The target was a (2Fe-2S) ferredoxin domain-containing protein from a Bacteroidales bacterium.

Target sequence: MIDSEIEITFCMGSSCFSRGNKKTLQAVQKYLGNMGLSAKISIVGSHCLDKCVHGPIIKINNIRYTQVDEFNVIGFIESFLETHLDK

Starting antibody Fv, numbered sequentially along each chain: VH: EVQLVESGGGLVKPGGSLRLSCAASGFTSTLELVNWVRQAPGKGLEWVGRIRDKDYGAPTDYAAPVKGRFTISRDDSKNTLYLQMNSLKSEDTAVYYCTTDRYYFYQDELKSYWGQGTLVTVSS VL: QSVLTQPPSVSGAPGQRVTISCTGSSSNLGDDDDVYWYQQLPGTAPKLIIYGNDERPSGVPDRFSASKSGPSASLAITGLQAEDEADYYCQSYGDDPDNPLVFGTGTKVTVL

Here is the predicted structure of the unmutated complex.
């Protein structure tokens, strides 16, 4: 049972979100949907105002993950859920 | 439930100092980017400055009229942003807002959060 | 400080259509720069009514619409109502770190 709200934040640059971040976002949305977690885990975007030189960065609650792509993002989410779920 | 609330405004003499607070509540995570925007009575909106998340080193940027006089900081343990205003001038008289935007992907919607504003009056 | 240019006022009778222009430059309203619109009722904080050039948040009536073409953007209010009487600001993100949130000069909409 998840005792606290979980929020995944994507950094959204004004000029580059649509290219790299979309594939990663789509993978996360698909994963959460398949796991029945879409109602319990929010996906939000926030302005970073950088020119997105660092690629997709995500934050799960207050834990930041860098160099994130559609191939590694699910592993980060699963690692977070395994170690941060209250029982 | 989710909101920003400014406080700390008031009357101050030219040359004085004042510290505004922006309390964030109902947010699950710390805010990535917060802006301060001001509005002089009867005038338009003017950007004052911004602060980013501590994980980027909490960099700040300031509008030219306030650079060197205003300092933005954050205390994530209290979910609060601060605007320290020094060497205040009459042209700093305004309602001060803190604001942040968040895009909610399931709702496919951008939400813009603004506090109610806090009035700073700089007058002899 | 760089600004986006808006007419100081526009007016219309109830039920009519008004438009508000918003003009910038390539540095603050270029092809990749989104335009945001805020409505500010007297004595209140600004409220976002348009983002991403033409998207409406939930709760904003569809009589508000907007578009952008090059360095120019436009907000339209159709079926004008008394409660639409307010100040309206466009906003974009600029390239200057000393002015990254570029606001328009503001337009007062008067309902006759």
């Amino acid at each position: 049972m998840i005792d606290s709200e979980i929020e995944i934040t994507f950094c959204m640059g004004s000029s580059c979100f649509s290219r790299g971040n979309k594939k990663t976002l789509q993978a996360v949305q698909k994963y959460l949907g398949n796991m029945g977690l879409s109602a319990k885990i929010s996906i939000v975007g926030s302005h970073c105002l950088d020119k997105c030189v660092h690629g997709p960065i995500i934050k799960i609650n207050n834990i930041r993950y860098t160099q994130v792509d559609e191939f590694n993002v699910i592993g980060f989410i699963e690692s977070f859920l395994e170690t941060h779920l209250d029982k | 439930e989710v909101q920003l609330v400014e406080s700390g405004g008031g009357l101050v003499k030219p040359g004085g100092s004042l510290r505004l607070s922006c309390a964030a509540s109902g947010f699950t995570s710390t805010l990535e980017l917060v802006n301060w925007v001001r509005q002089a009575p009867g005038k338009g909106l003017e950007w004052v400055g911004r602060i980013r998340d501590k994980d980027y080193g909490a960099p700040t940027d300031y509008a030219a009229p306030v650079k060197g006089r205003f300092t933005i900081s954050r205390d994530d343990s209290k979910n609060t942003l601060y605007l320290q205003m020094n060497s205040l001038k009459s042209e700093d008289t305004a309602v001060y807002y803190c604001t942040t935007d968040r895009y909610y992907f399931y709702q496919d919607e951008l939400k813009s959060y603004w506090g109610q504003g806090t009035l700073v009056t700089v007058s002899s | 400080q760089s600004v986006l240019t808006q007419p100081p006022s526009v007016s219309g009778a109830p039920g009519q259509r008004v438009t508000i222009s918003c003009t910038g430059s390539s540095s603050n309203l270029g092809d990749d720069d989104d335009v945001y619109w805020y409505q500010q009722l007297p004595g209140t904080a600004p409220k976002l009514i348009i983002y991403g050039n033409d998207e409406r948040p939930s709760g904003v009536p569809d009589r508000f619409s907007a578009s952008k073409s090059g360095p120019s953007a436009s907000l339209a209010i159709t079926g004008l109502q008394a409660e639409d009487e307010a100040d309206y600001y466009c906003q974009s993100y600029g390239d200057d770190p000393d002015n990254p949130l570029v606001f328009g000069t503001g337009t007062k909409v008067t309902v006759l």

All structures and binding effects described here were computed, not measured in a laboratory.

## Step 1: CDR-H1 and CDR-H3

VH S29K/F105I/Y106W was predicted to bind about as tightly as the starting design, which was kept. Lys29 traded serine's hydrogen bond to target Glu7 for bonds to the target backbone. Ile105 retained phenylalanine's contacts with target Leu25 and Ile43 but lost Met12, Phe17, Val44 and Gly45. Trp106 spread further than tyrosine, hydrogen-bonding to the backbone of target Ser38 and Ile41. Gains and losses may have cancelled.

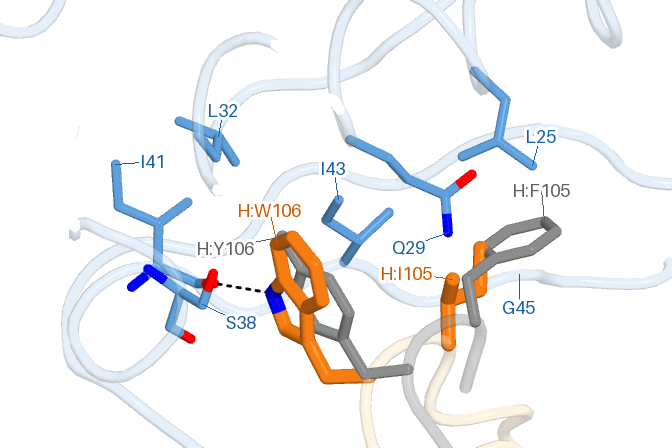
VH F105I/Y106W near target Leu25, Ser38 and Ile43, with old side chains gray, new ones orange and target residues blue. Throughout, dashed lines are the polar contacts of just the one model drawn; the description keeps to bonds found in a majority of the models.

## Step 2: Two leucines and a glycine

VH S29L/R102L with VL Y93G looked like a setback in the prediction. The swaps removed the side chains that formed a hydrogen bond and a salt bridge with target Glu7, and a ring resting on target His47. No reliable complex emerged, but leucine cannot satisfy a carboxylate, which may have contributed.

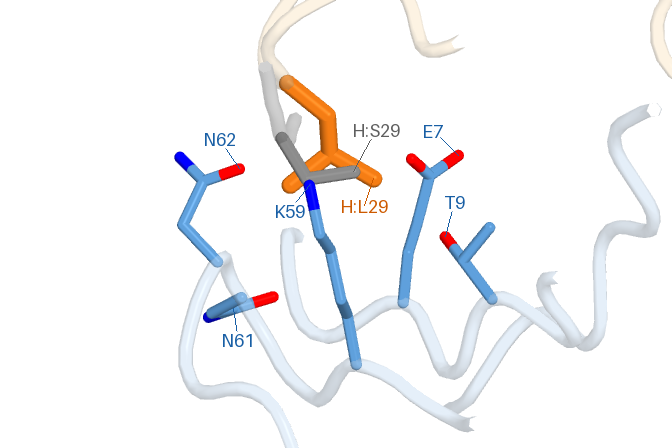
VH S29L near target Glu7 and Asn61.

## Step 3: VH position 110

The VH L110E variant was expected to bind about equally well and was set aside. Leu110, in CDR-H3, had made no consistent target contact. Glutamate hydrogen-bonded to target His47, apparently adding little alone.

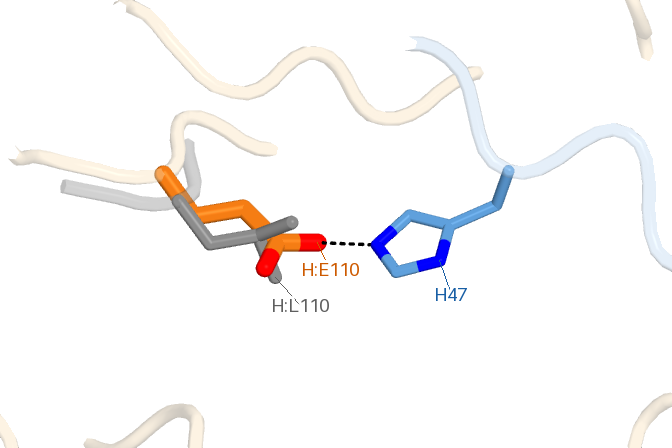
VH L110E beside target His47.

## Step 4: CDR-H2 and CDR-H3

For VH R50I/D55T/Y106L, the predicted verdict was neutral, so nothing was retained. Ile50 lay against target Leu49 as arginine had. Thr55 replaced a salt bridge to target Arg64 with a hydrogen bond and reached Ile57, while Leu106 kept target Ser38 but lost Ile43. That salt bridge seemed dispensable.

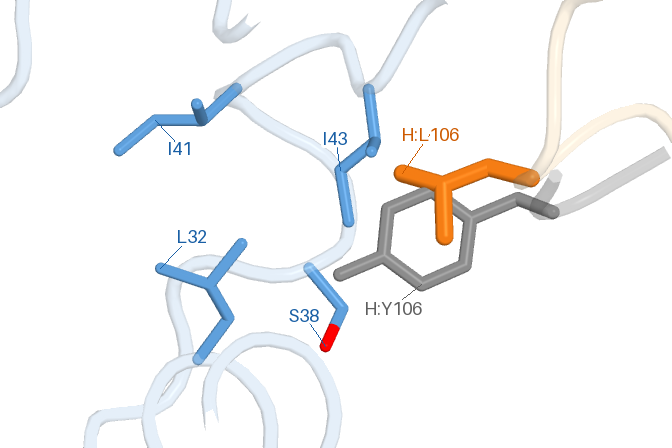
VH Y106L near target Ser38 and Ile43.

## Step 5: Across the VH loops

VH T28K/Y56S/Y104D was predicted to bind more loosely than the best design so far. Thr28 had sat against target Glu5 and Glu7, Tyr56 had grazed Ile57 and Arg64, and Tyr104 had covered Val44. The variant could not be placed with confidence; putting a charge beside nonpolar Val44 was one possible cost.

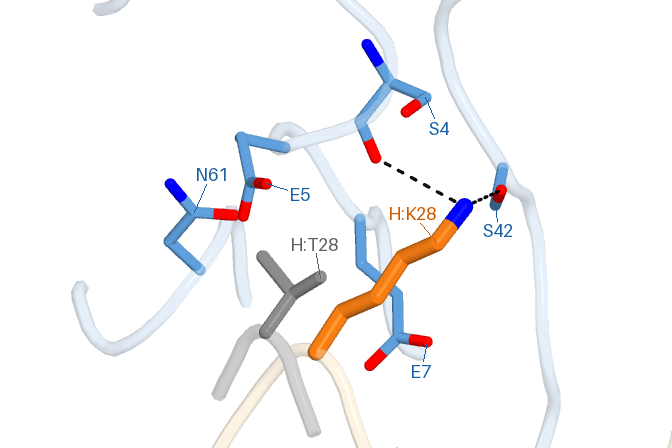
VH T28K near target Glu5 and Glu7.

## Step 6: Two aspartates and an arginine

In the model, VH T28D/E32D/Y106R looked like a move backward. Its placement was uncertain, but aspartate at 28 might have been repelled by target Glu5 and Glu7. Shortening Glu32 could also have strained its salt bridges to target Lys59 and Arg64. Arginine's effect where Tyr106 had met target Ile43 could not be separated.

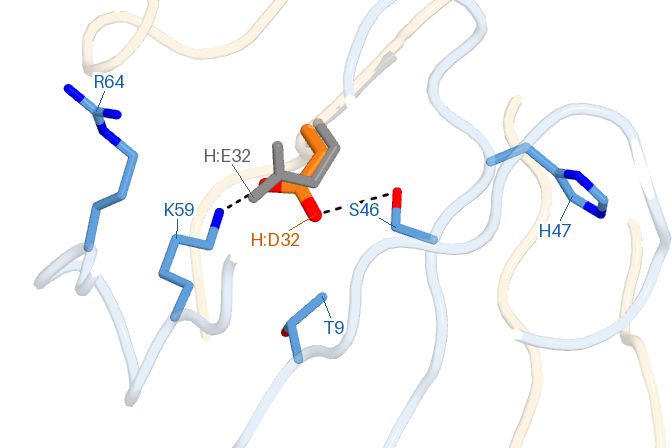
VH E32D near target Lys59 and Arg64.

## Step 7: CDR-H1 and CDR-H2

The VH S29N/L33M/Y56Q variant was computed to bind about equally and was not adopted. Asn29 preserved the hydrogen bond to target Glu7 and added bonds to Thr9 and the Asn61 backbone. Met33 kept target His47 but lost Leu49, perhaps offsetting this. Gln56, like tyrosine, only brushed the target.

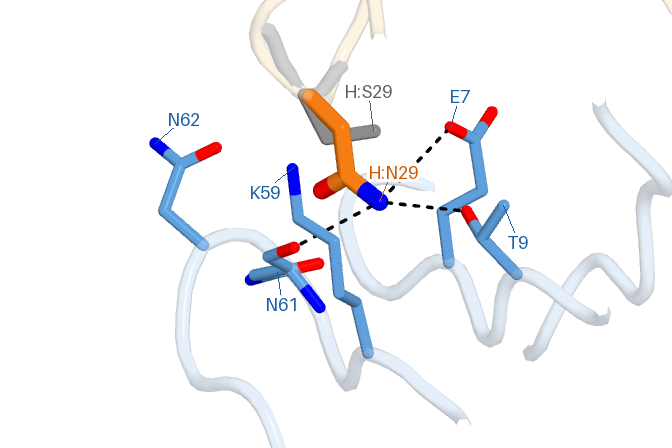
VH S29N near target Glu7, Thr9 and Asn61.

## Step 8: Three nonpolar swaps

The predicted verdict on VH S29I/Y106F with VL Y93L was a loss. Each swap removed a hydroxyl, though only Ser29 had been hydrogen-bonding to the target; the tyrosines had leaned on target Ser38, Ile43 and His47. With no dependable structure, the lost bond to target Glu7 remained only a suspect.

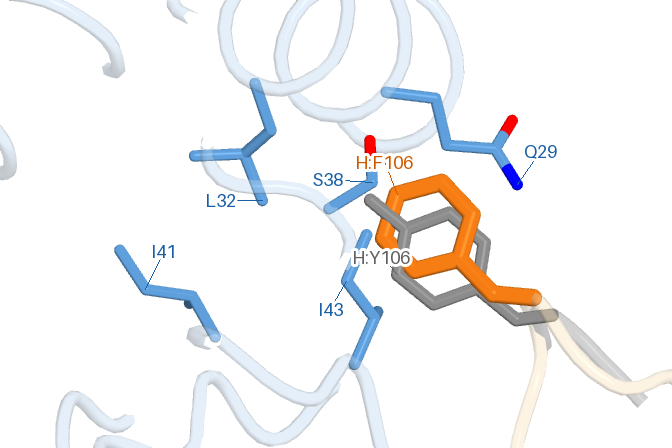
VH Y106F near target Ser38 and Ile43.

## Step 9: VH position 55

VH D55Y was predicted to bind more tightly and became the best design so far. Tyrosine gave up aspartate's salt bridge to target Arg64 but still lay against that residue. An aromatic ring can pair well with arginine, and VH Glu32 and Asp53 already supplied countercharges, although the contacts alone did not explain the gain.

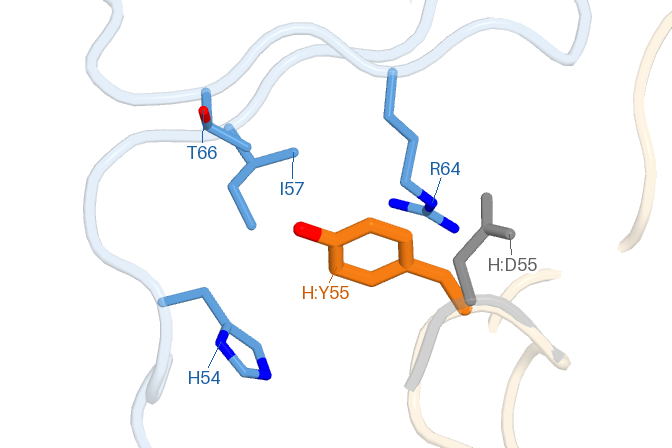
VH D55Y near target Ile57 and Arg64.

## Step 10: Two glutamates and an asparagine

VH D53E/Y55E/Y106N looked like a wash in the prediction, so the D55Y design stayed. Glu53 maintained the salt bridges to target Lys59 and Arg64, and Glu55 touched Arg64 without forming one. Asn106 exchanged tyrosine's packing for hydrogen bonds to the backbone of target Ser38, Ile41 and Ile43, possibly compensating for the ring lost at 55.

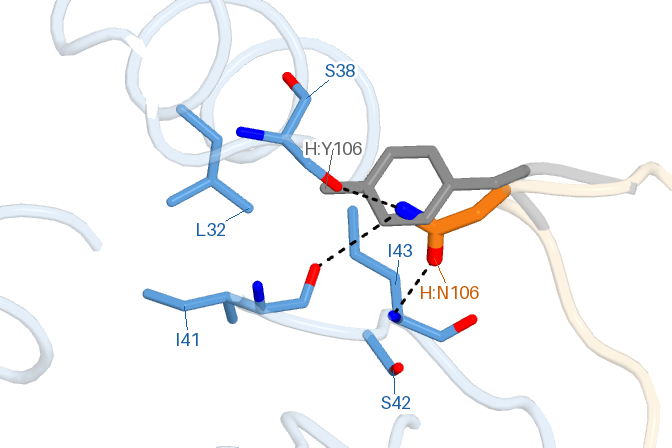
VH Y106N near target Ser38, Ile41 and Ile43.

## Step 11: VH positions 30, 102 and 105

The VH T30W/R102H/F105M variant was expected to bind far worse. Thr30 had hydrogen-bonded to target Lys59 and Asn62, Arg102 had paired with Glu7, and Phe105 had covered the patch around Met12, Leu25 and Ile43. No trustworthy arrangement resulted. Tryptophan's bulk, histidine's weaker charge and the missing phenyl ring were all plausible causes.

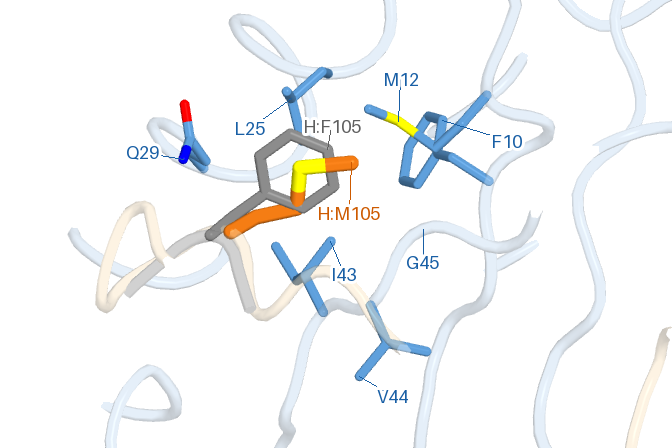
VH F105M near target Met12, Leu25 and Ile43.

## Step 12: VH position 29

For VH S29G, the predicted verdict was a large loss. Serine had hydrogen-bonded to target Glu7 and touched Asn61. The new contacts were unresolved, but glycine has no side chain and may have loosened CDR-H1. Since variants with lysine or asparagine had held level, while those with leucine or isoleucine had fallen, this position seemed to need a hydrogen-bond donor.

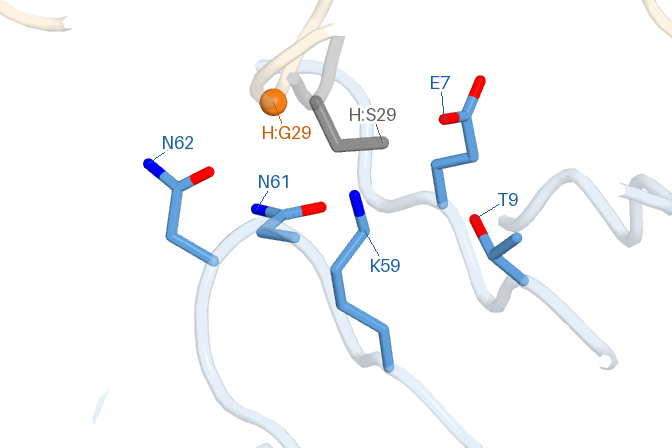
VH S29G near target Glu7 and Asn61.

## Step 13: Two amides and a glutamate

VH T30N/Y106Q/L110E was predicted to bind more tightly and became the best design so far. Asn30 kept its main-chain bonds to target Lys59 and Asn62 but lost threonine's side-chain bonds. Gln106 hydrogen-bonded to the backbone of target Ser38, Ile41 and Ile43 while packing against Ser42 and Ile43, plausibly combining the merits of asparagine and tyrosine. Glu110 again bonded to target His47, which alone had been neutral. The gain belonged to the set.

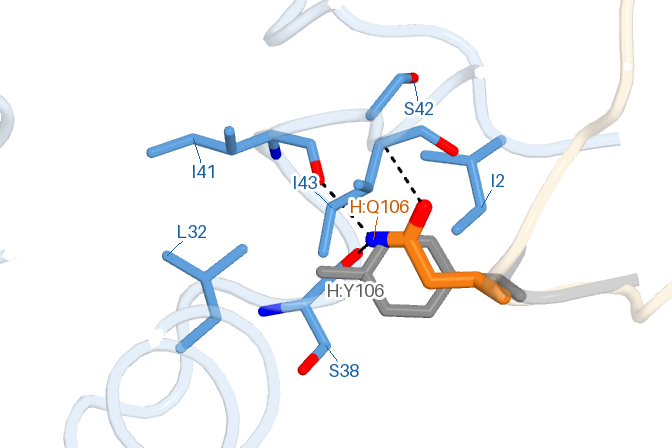
VH Y106Q near target Ser38, Ile41, Ser42 and Ile43.

## Step 14: VH positions 53, 104 and 105

VH D53Q/Y104Q/F105K looked like a major setback in the model, with no credible bound structure. Glutamine removed the charge Asp53 had offered target Lys59 and Arg64. The other swaps replaced rings covering target Met12, Leu25, Ile43 and Val44 with polar side chains, probably a poor match for that hydrophobic surface.

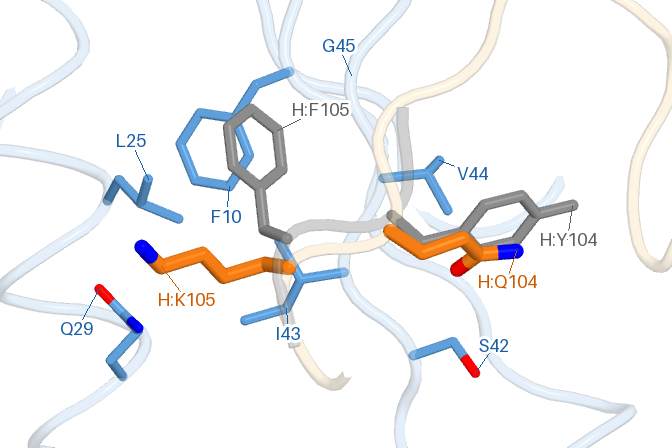
VH Y104Q/F105K near target Leu25, Ile43 and Val44.

## Step 15: CDR-L1 and CDR-L3

The VL Y36R/G94D/P100A variant was expected to bind better and was carried forward. Tyr36 and Pro100 had only skimmed target His47 and Leu49, and neither Gly94 nor any replacement touched the target consistently. Elsewhere, VH Tyr56 gained contact with target Asp50, and VL Asn99 with Leu49. The benefit may have been indirect, through loop positioning.

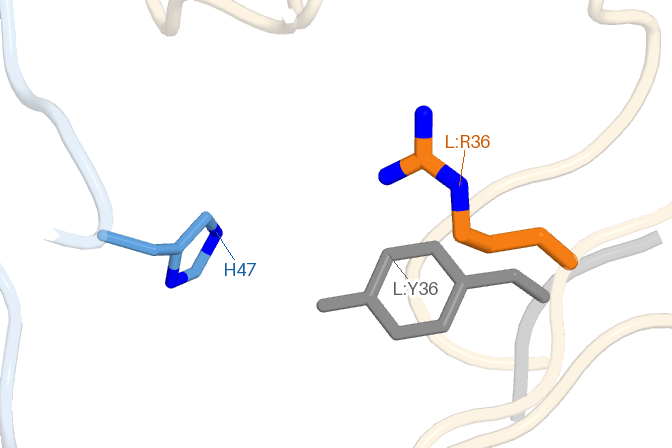
VL Y36R and target His47.

## What the predictions favored

The best design overall combined VH T30N/D55Y/Y106Q/L110E with VL Y36R/G94D/P100A. It was predicted to bind far better than the start, with moderate confidence in its interface.

Final sequence: VH: EVQLVESGGGLVKPGGSLRLSCAASGFTSNLELVNWVRQAPGKGLEWVGRIRDKYYGAPTDYAAPVKGRFTISRDDSKNTLYLQMNSLKSEDTAVYYCTTDRYYFQQDEEKSYWGQGTLVTVSS VL: QSVLTQPPSVSGAPGQRVTISCTGSSSNLGDDDDVRWYQQLPGTAPKLIIYGNDERPSGVPDRFSASKSGPSASLAITGLQAEDEADYYCQSYDDDPDNALVFGTGTKVTVL

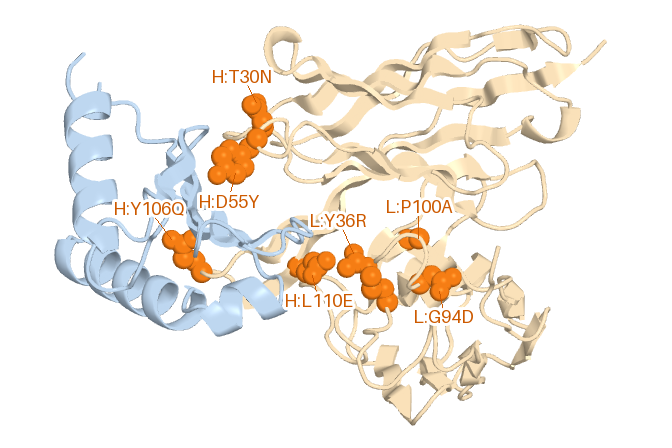
The final complex, with target pale blue, binder pale orange and changed side chains as orange spheres.

Along the target strand from Ile43 to Gly45, the predictions favored backbone pairing with VH Tyr103 and Phe105. Hydrophobic side chains at VH 103 to 105 covered target Met12, Phe17, Leu25, Ile43 and Val44. Beside them, the target backbone at Ser38, Ile41 and Ile43 suited an amide such as VH Gln106.

Target Glu7 called for a hydrogen-bond donor at VH 29 and apparently a positive charge at VH 102. Target Lys59 and Arg64 suited acids at VH 32 and 53, with tyrosine preferred to aspartate at VH 55. VH Asn30 bonded to target Lys59 and Asn62, while VH Leu33, Arg50 and Arg52 and VL Asn99 gathered around target Leu49.

The clearest thing to avoid was glycine at VH 29. Combined swaps also argued, less firmly, against nonpolar residues there, a shorter acid at VH 32, removing the charge at VH 53 or 102, bulk at VH 30, and charge at VH 28, 104 or 105.